Nanobody design against a phage single-stranded DNA-binding protein

The starting design is a 124-residue nanobody that sits with all three CDR loops and part of its framework against a single-stranded DNA-binding protein from an unclassified Caudoviricetes phage. All structures and binding effects here are computed predictions, with no experimental measurement behind them.

Target sequence: MAMPTISGSNATVFGGKDQELKYDVGQYGAYVLFNLGMQKAKKDQYGEWETTAKTTIKAAAYGELAEFIKDNIQHLDKVDFTAEMTGVDLWEGKDGTQANIQVKILTIGAPFRKKEDSGY

Starting nanobody: DVQLVESGGGLVQPGGSLRLSCAYSGSISSLFEVDWYRQAPGKERELVAGINPMKSPGADSTNYADSVKGRFTISRDSAKNTVYLQMNSLKPEDTAVYYCNALVDVDYDWRHYWGQGTQVTVSS

Backbone model:
């Protein structure tokens, strides 16, 4: 039985405090660990953007794909991806039980976007 | 703060058994891998066994050093945030300080954490 495939677009890559994805060569060969963030927002009654939904996915990639990601994808990059869901961790936090989706990356790359002026 | 606390070490005769525990706690968002290492006096720290809930869908992936395969079993109880190393048919060469190491995510930051170690002594 195949596990669910998850896809996302325009997700933000997070490399943690070092601003680097966690890369190493371990007992499984090369791997890279990082987080993918996606959010929805809308303007509030004062005209300010307010996040209305947020999803963070715990991502791993292996082998040649890990090497590609290490060399080509950086903290705060935007990516499109497809991934196989490998598990869900449940943790007790301040706001109750949190579920953290874990995935194995299948494809990843830069999303199409129109060129825009630099600004915020 | 992430903390790893090993327990279960002790003195045992050859052929005996011990079960080590590694309890991990803190604001952990995700767990990639927990490994047991050991270090005998004057030797380098070596990998003994690892368990990775993130690599394979639906089940934990496990691996073992050749020297312990068939005698040691690593397992995880996610409800208790604990990884176990069941050590059977112990030999004098298994004498070492055993350390657990966890690669975990805390607040978007994947890092390794080490416990302080637990002594295993196999002697007549």
């Amino acid at each position: 039985m195949a596990m669910p495939t998850i896809s996302g677009s325009n997700a933000t890559v997070f490399g943690g405090k070092d601003q680097e994805l966690k890369y190493d060569v371990g007992q499984y060969g090369a791997y890279v660990l990082f987080n993918l963030g996606m959010q929805k927002a809308k303007k509030d009654q004062y005209g300010e953007w307010e996040t209305t939904a947020k999803t963070t996915i715990k991502a791993a990639a292996y082998g040649e794909l890990a090497e590609f990601i290490k060399d080509n994808i950086q903290h705060l990059d935007k990516v499109d991806f497809t991934a196989e869901m490998t598990g869900v961790d449940l943790w007790e936090g301040k706001d109750g039980t949190q579920a953290n989706i874990q995935v194995k990356i299948l494809t990843i790359g830069a999303p199409f976007r129109k060129k825009e002026d630099s600004g915020y | 703060d992430v903390q790893l606390v090993e327990s279960g070490g002790g003195l045992v005769q050859p052929g005996g058994s011990l079960r080590l525990s590694c309890a991990y706690s803190g604001s952990i968002s995700s767990l990639f891998e927990v490994d047991w290492y050991r270090q005998a006096p004057g030797k380098e720290r070596e990998l003994v066994a690892g368990i990775n809930p993130m690599k394979s869908p639906g089940a934990d992936s496990t691996n073992y050093a050749d020297s312990v395969k068939g005698r040691f079993t690593i397992s995880r109880d996610s409800a208790k945030n604990t990884v176990y190393l069941q050590m059977n048919s112990l030999k004098p060469e298994d004498t070492a300080v055993y350390y657990c190491n966890a690669l975990v995510d805390v607040d978007y930051d994947w890092r390794h954490y080490w416990g302080q170690g637990t002594q295993v002594t196999v002697s007549s």

Numbering runs sequentially along each chain, without an antibody scheme. CDR1 lies across target Y31, L33, Y62, D89 and W91, while CDR2 reaches target Y28, T86 and the strand from K58 to A60. CDR3 covers the target loop from G16 to D18 and the strand from L33 to N35. The framework meets target Q27 and Y28. Every substitution is in the binder, and each mutant is made from, and compared with, the best design so far.

With Y108D, the modelled interface deteriorates. In CDR3, Y108 rests against target F14, N35 and T56, hydrogen-bonds to T56 and pairs its backbone with that of target G16. The mutant cannot be placed reliably, so its contacts are unknown. A short, charged side chain may be a poor neighbour for the F14 ring.

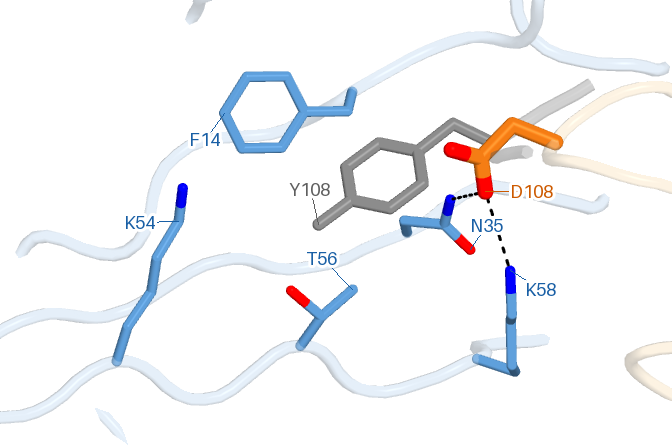
Y108D beside target F14, N35 and T56, with the old side chain gray, the new one orange and target residues blue. These views use one predicted model apiece and draw its polar contacts as dashes; the discussion ignores those that don't recur across predictions.

E33Y+D105Y makes the modelled interface deteriorate sharply. Binder E33 in CDR1 hydrogen-bonds to target Q27, and D105 in CDR3 hydrogen-bonds to target N35 and forms a salt bridge with target K58. Bulky, neutral rings replace both acids, and no dependable pose emerges. Lost charge pairing or crowding could be responsible, at either position.

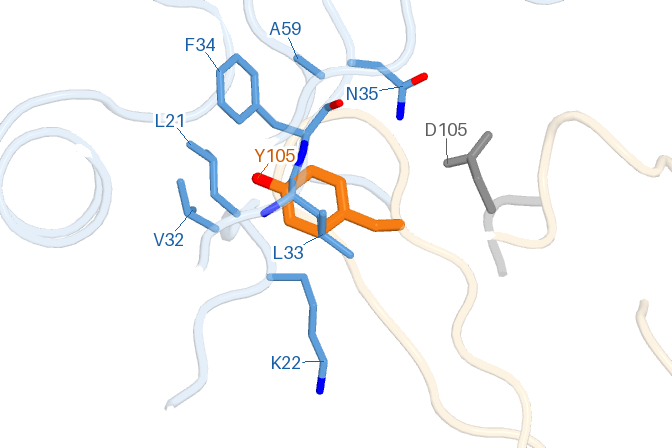
D105Y, laid onto the earlier design's pose, near target K22, L33, F34 and N35.

With Y108V, the modelled interface improves. Valine keeps the backbone bond to target G16 and the packing against N35 but gives up target F14 and T56, and binder N63 loses its hydrogen bond to target Q27. These losses do not explain the gain, although comparison with aspartate suggests that the site suits a compact nonpolar residue. Y108V is carried forward.

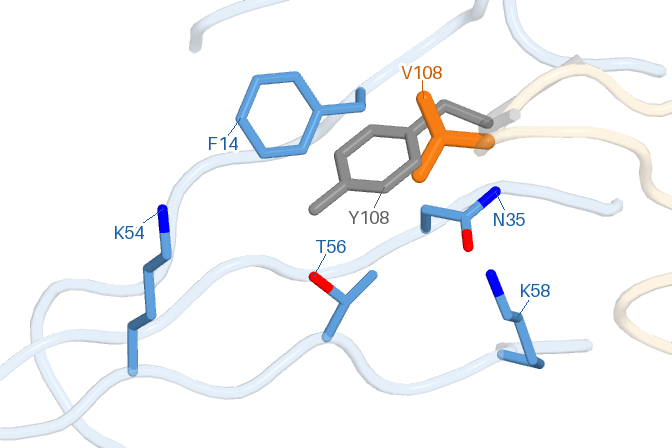
Y108V among target F14, N35, K54, T56 and K58.

N52Y brings a large deterioration in the modelled interface. This CDR2 asparagine lies against target Y28, and with tyrosine the binder has no well-defined placement. Aromatic rings can stack, but there may be too little room for another beside this target loop.

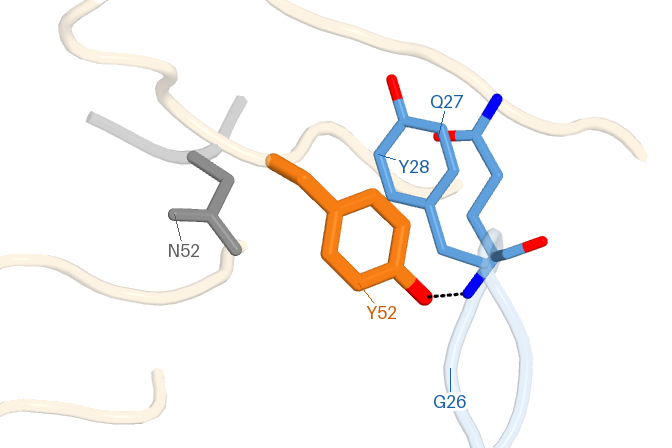
N52Y next to target G26, Q27 and Y28.

For S29Q+K55R, the modelled interface improves. In CDR1, Q29 retains serine's backbone hydrogen bond to target N100, while its longer side chain lies against target K58 and W91 and hydrogen-bonds to K58. In CDR2, R55 contacts target Y28 and Y62, as lysine does. Target Y28 trades its contacts with binder N52 and S61 for a hydrogen bond with the backbone of binder T62, and binder V108 now reaches target F14. Glutamine's reach is a plausible contributor, but neither substitution is tested alone. Both join Y108V in the best design so far.

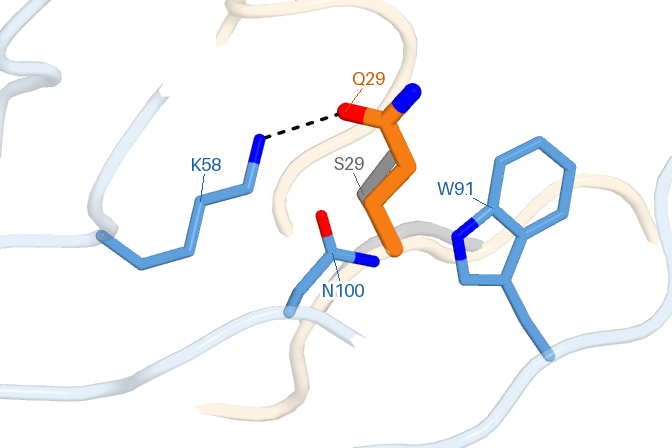
S29Q with target K58, W91 and N100.

R55D+P57F causes the modelled interface to deteriorate severely. R55 rests on target Y28 and Y62, and P57, also in CDR2, on target M3 and T86. The mutant's pose is too uncertain to read. Aspartate may be too short to span the tyrosines, and phenylalanine adds bulk while removing proline's backbone restraint.

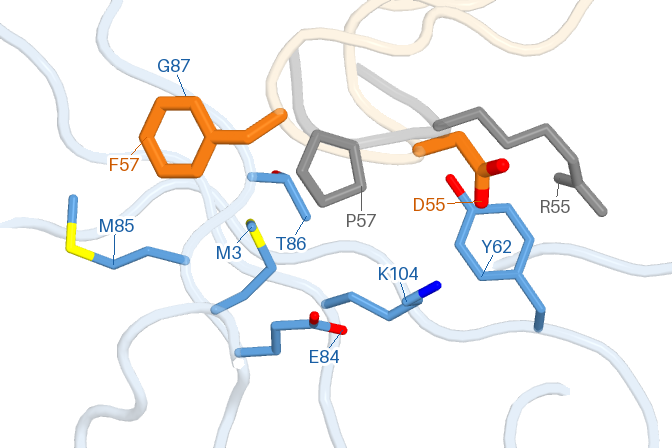
R55D+P57F near target M3, Y62 and T86.

Under S27H+D105S, the modelled interface deteriorates markedly. S27 in CDR1 has no steady partner, and histidine only grazes target E92. S105 touches and hydrogen-bonds to target K58, but lacks aspartate's salt bridge and its bond to target N35. Contacts shift elsewhere too: binder G50 and D107 gain backbone hydrogen bonds, while binder T62 loses its own. The missing charge may matter, though the pair does not isolate it.

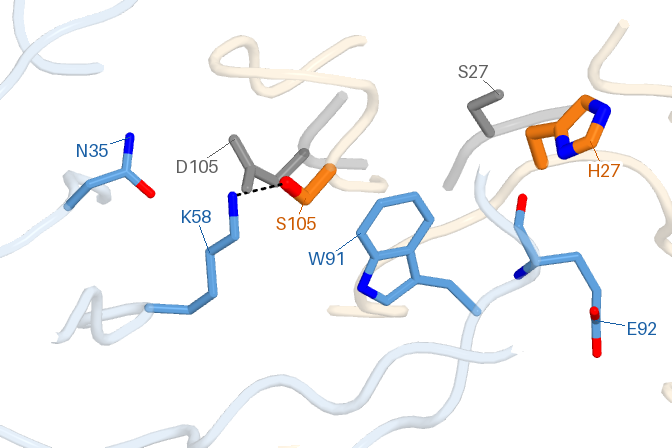
S27H+D105S with target N35, K58, W91 and E92.

The modelled interface deteriorates greatly with L103F. This CDR3 leucine fits against target K22, Y31 and L33, whereas the phenylalanine mutant finds no reliable position. Both residues are hydrophobic, so the likely difficulty is shape, with a broad, rigid ring replacing a smaller branched chain.

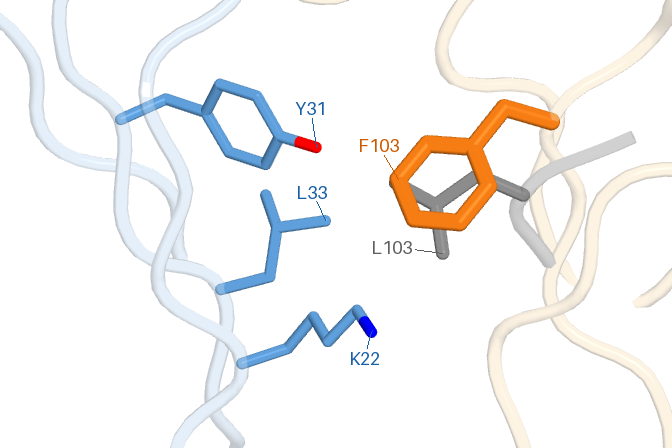
L103F against target K22, Y31 and L33.

S27T+D105E leads to a steep deterioration of the modelled interface. T27 gains contact with target W91, and E105 keeps aspartate's interactions with target N35 and K58, including the salt bridge. Despite further gains elsewhere, binder Q29 loses its hydrogen bond to target K58, and binder S30 loses both its contact with K58 and its bond to target D89. Either substitution could be disturbing this polar network, and keeping the charge is evidently not enough in this mutant.

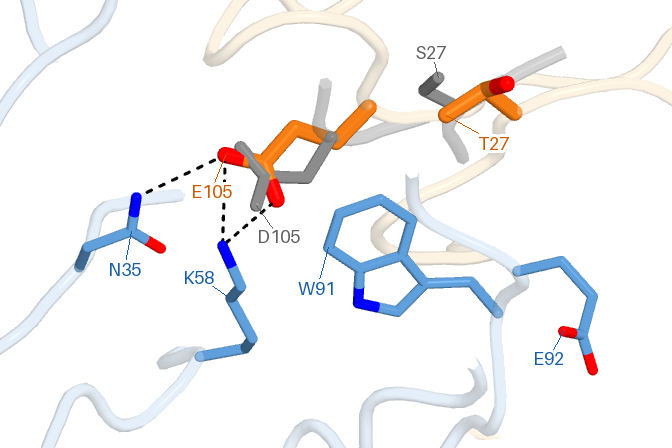
S27T+D105E alongside target N35, K58, W91 and E92.

With P57G, the modelled interface deteriorates heavily. Proline sits against target M3 and T86, while glycine only brushes T86. Nearby, binder M54 loses its contact with target A59 and its backbone bond to T86. This suggests that proline both supplies packing surface and holds CDR2 in a shape that positions M54.

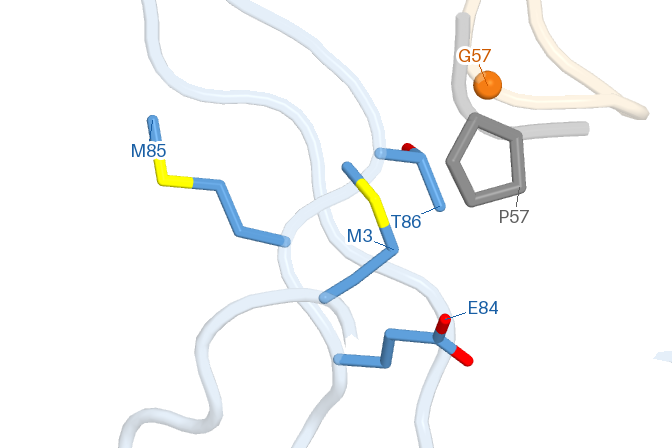
P57G beside target M3, E84, M85 and T86.

M54N makes the modelled interface deteriorate drastically. Methionine stretches over target K58, A59, A60 and Q102, with its backbone bonded to target T86. Asparagine keeps only the Q102 packing, and its backbone bonds to target Y62 instead. Binder E33 and D35 gain hydrogen bonds to target Q27, but these apparently cannot replace a long nonpolar side chain covering the alanines.

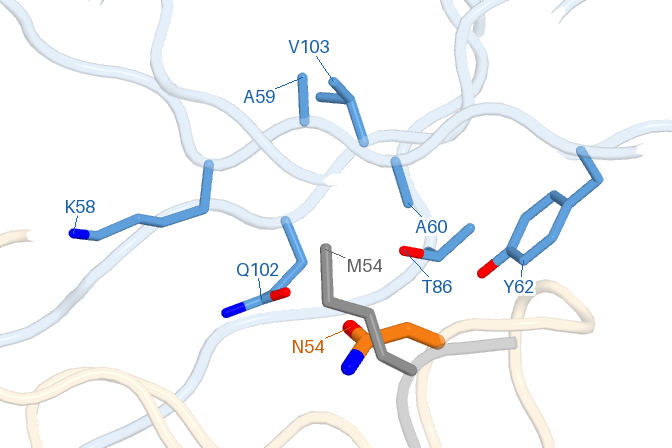
M54N with target K58, A59, A60, Y62, T86 and Q102.

R55E produces a large deterioration in the modelled interface. Arginine contacts target Y28 and Y62, and glutamate keeps only Y62. Aromatic faces interact favorably with positive groups such as those of arginine and lysine, so reversed charge and shorter reach may both count.

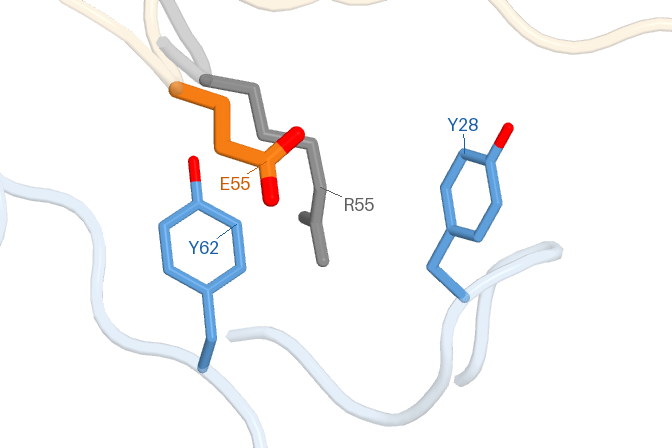
R55E beside target Y28 and Y62.

With R55S, the modelled interface also deteriorates sharply. Serine loses target Y28 and scarcely reaches Y62, and the backbone bond from binder T62 to target Y28 disappears. Since a small neutral residue fares badly too, the position seems to need length, positive charge or both, beyond simply avoiding an acid.

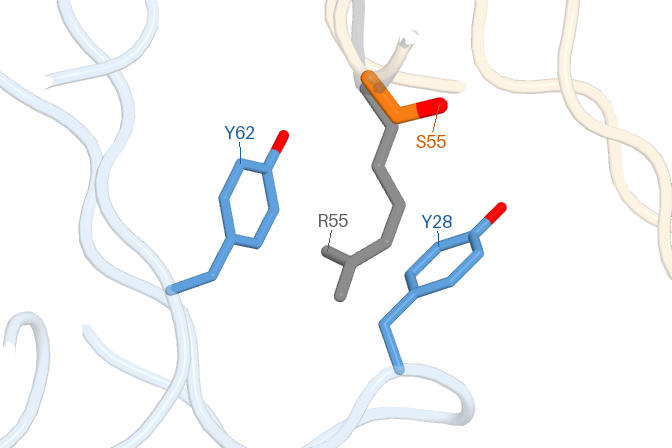
R55S with target Y28 and Y62.

The modelled interface deteriorates severely for S30P+L31S. In CDR1, S30 touches target K58 and hydrogen-bonds to target D89 and Q102, while the backbone of binder L31 also bonds to D89. The mutant yields no trustworthy pose. Proline lacks both serine's hydroxyl and a backbone NH, which could undo this bonding, but the loss of leucine may contribute.

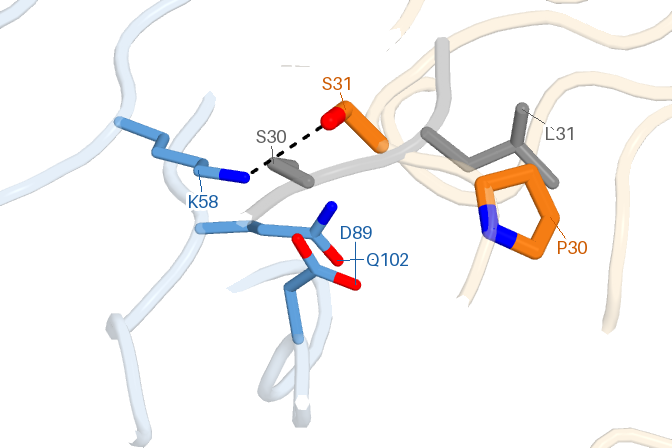
S30P+L31S near target K58, D89 and Q102.

L31Y brings a major deterioration of the modelled interface. Leucine's only steady interaction with the target is its backbone bond to D89, yet tyrosine leaves the binder's placement unresolved. The contacts do not explain this; perhaps the larger ring distorts CDR1.

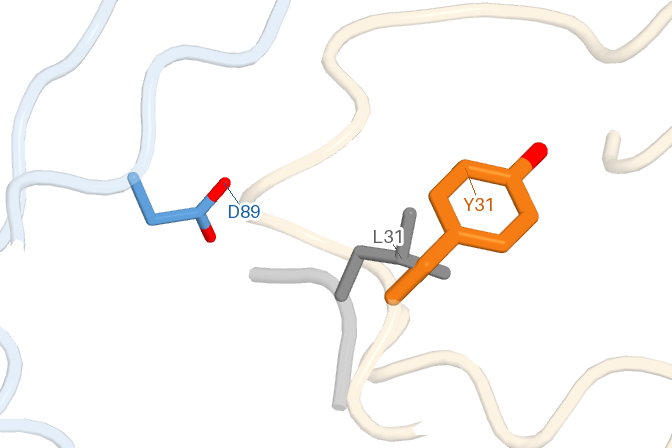
L31Y next to target D89.

With F32I+R55P, the modelled interface deteriorates greatly. F32 in CDR1 nestles against target Y31, L33 and Y62, and R55 shares Y62 while also reaching target Y28. No convincing arrangement is found for the mutant. Both substitutions remove groups suited to aromatic neighbours, and proline may also bend CDR2, so the cause cannot be pinned on one.

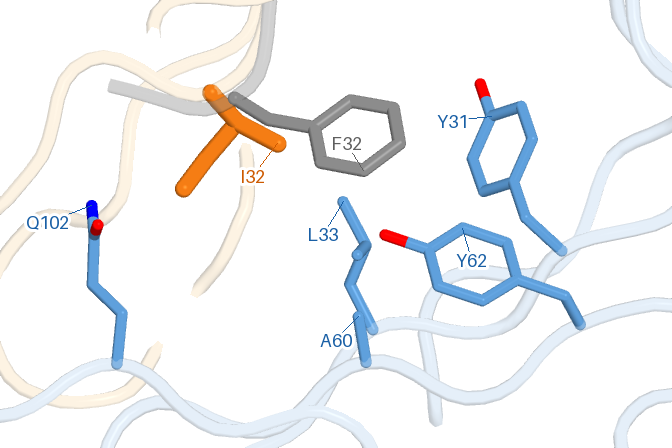
F32I, laid onto the earlier design's pose, among target Y31, L33 and Y62.

S30N+H112V causes the modelled interface to deteriorate strongly. S30 bonds to target D89 and Q102, whereas H112 in CDR3 only skims target K22 and Y31. The mutant's contacts cannot be assigned with confidence. Asparagine may be too large for serine's place, though an effect of valine on CDR3 is also possible.

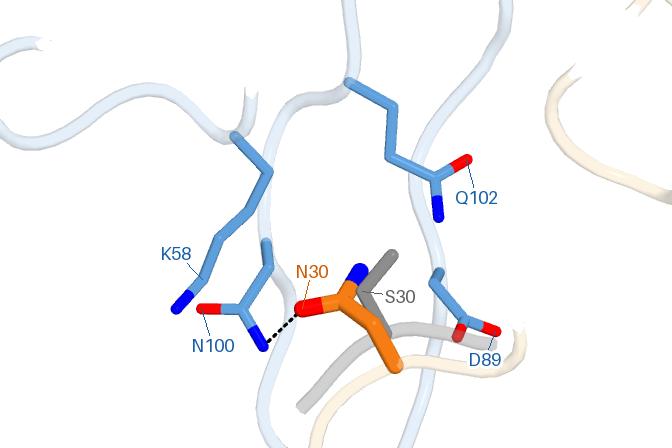
S30N amid target K58, D89, N100 and Q102.

L31I leaves the modelled interface essentially unchanged. Isoleucine makes the same backbone hydrogen bond to target D89 as leucine. Set beside L31Y, this suggests that an aliphatic residue of similar size preserves the loop's shape. The best design so far keeps leucine.

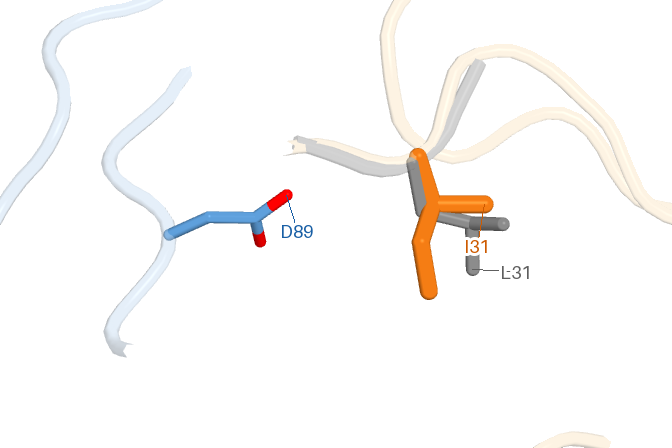
L31I beside target D89.

The best design overall is S29Q+K55R+Y108V. Its modelled interface is greatly improved over that of the starting design and is predicted with confidence.

Final nanobody: DVQLVESGGGLVQPGGSLRLSCAYSGSIQSLFEVDWYRQAPGKERELVAGINPMRSPGADSTNYADSVKGRFTISRDSAKNTVYLQMNSLKPEDTAVYYCNALVDVDVDWRHYWGQGTQVTVSS

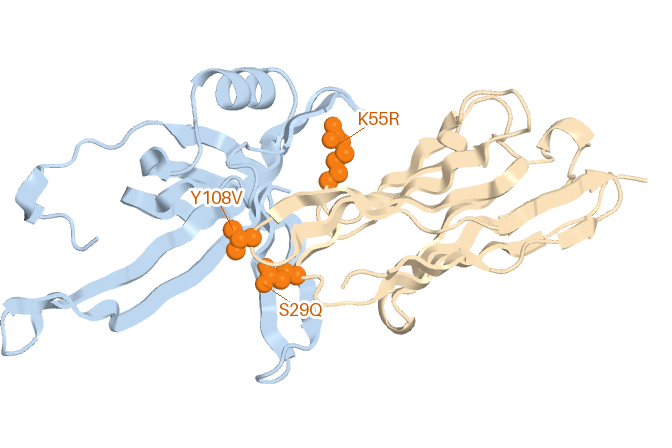
The whole final complex, with the target pale blue, the binder pale orange and the side chains of S29Q+K55R+Y108V as orange spheres.

For this target, the predictions favor a binder that covers the exposed strands with closely fitting nonpolar side chains. Binder F32 supplies an aromatic ring for target Y31, L33 and Y62, and M54 a long, flexible chain over target K58 to A60. Binder L103 and W110 both lie against target K22 and L33, although W110 is never varied. In CDR2, the predictions prefer a long, positive residue at 55 for target Y28 and Y62, and proline at 57. At binder position 108, compact valine does better than tyrosine or aspartate.

The favored polar contacts centre on target K58, which meets binder Q29, S30 and D105. Small S30 also bonds to target D89 and Q102, and acidic D105 to target N35, though the evidence for these binder positions comes only from paired substitutions. Either leucine or isoleucine serves at binder position 31. The predictions argue against giving the binder aromatic rings at 31, 52 or 103, acids at 55 or 108, or shorter side chains at 54, 55 or 57.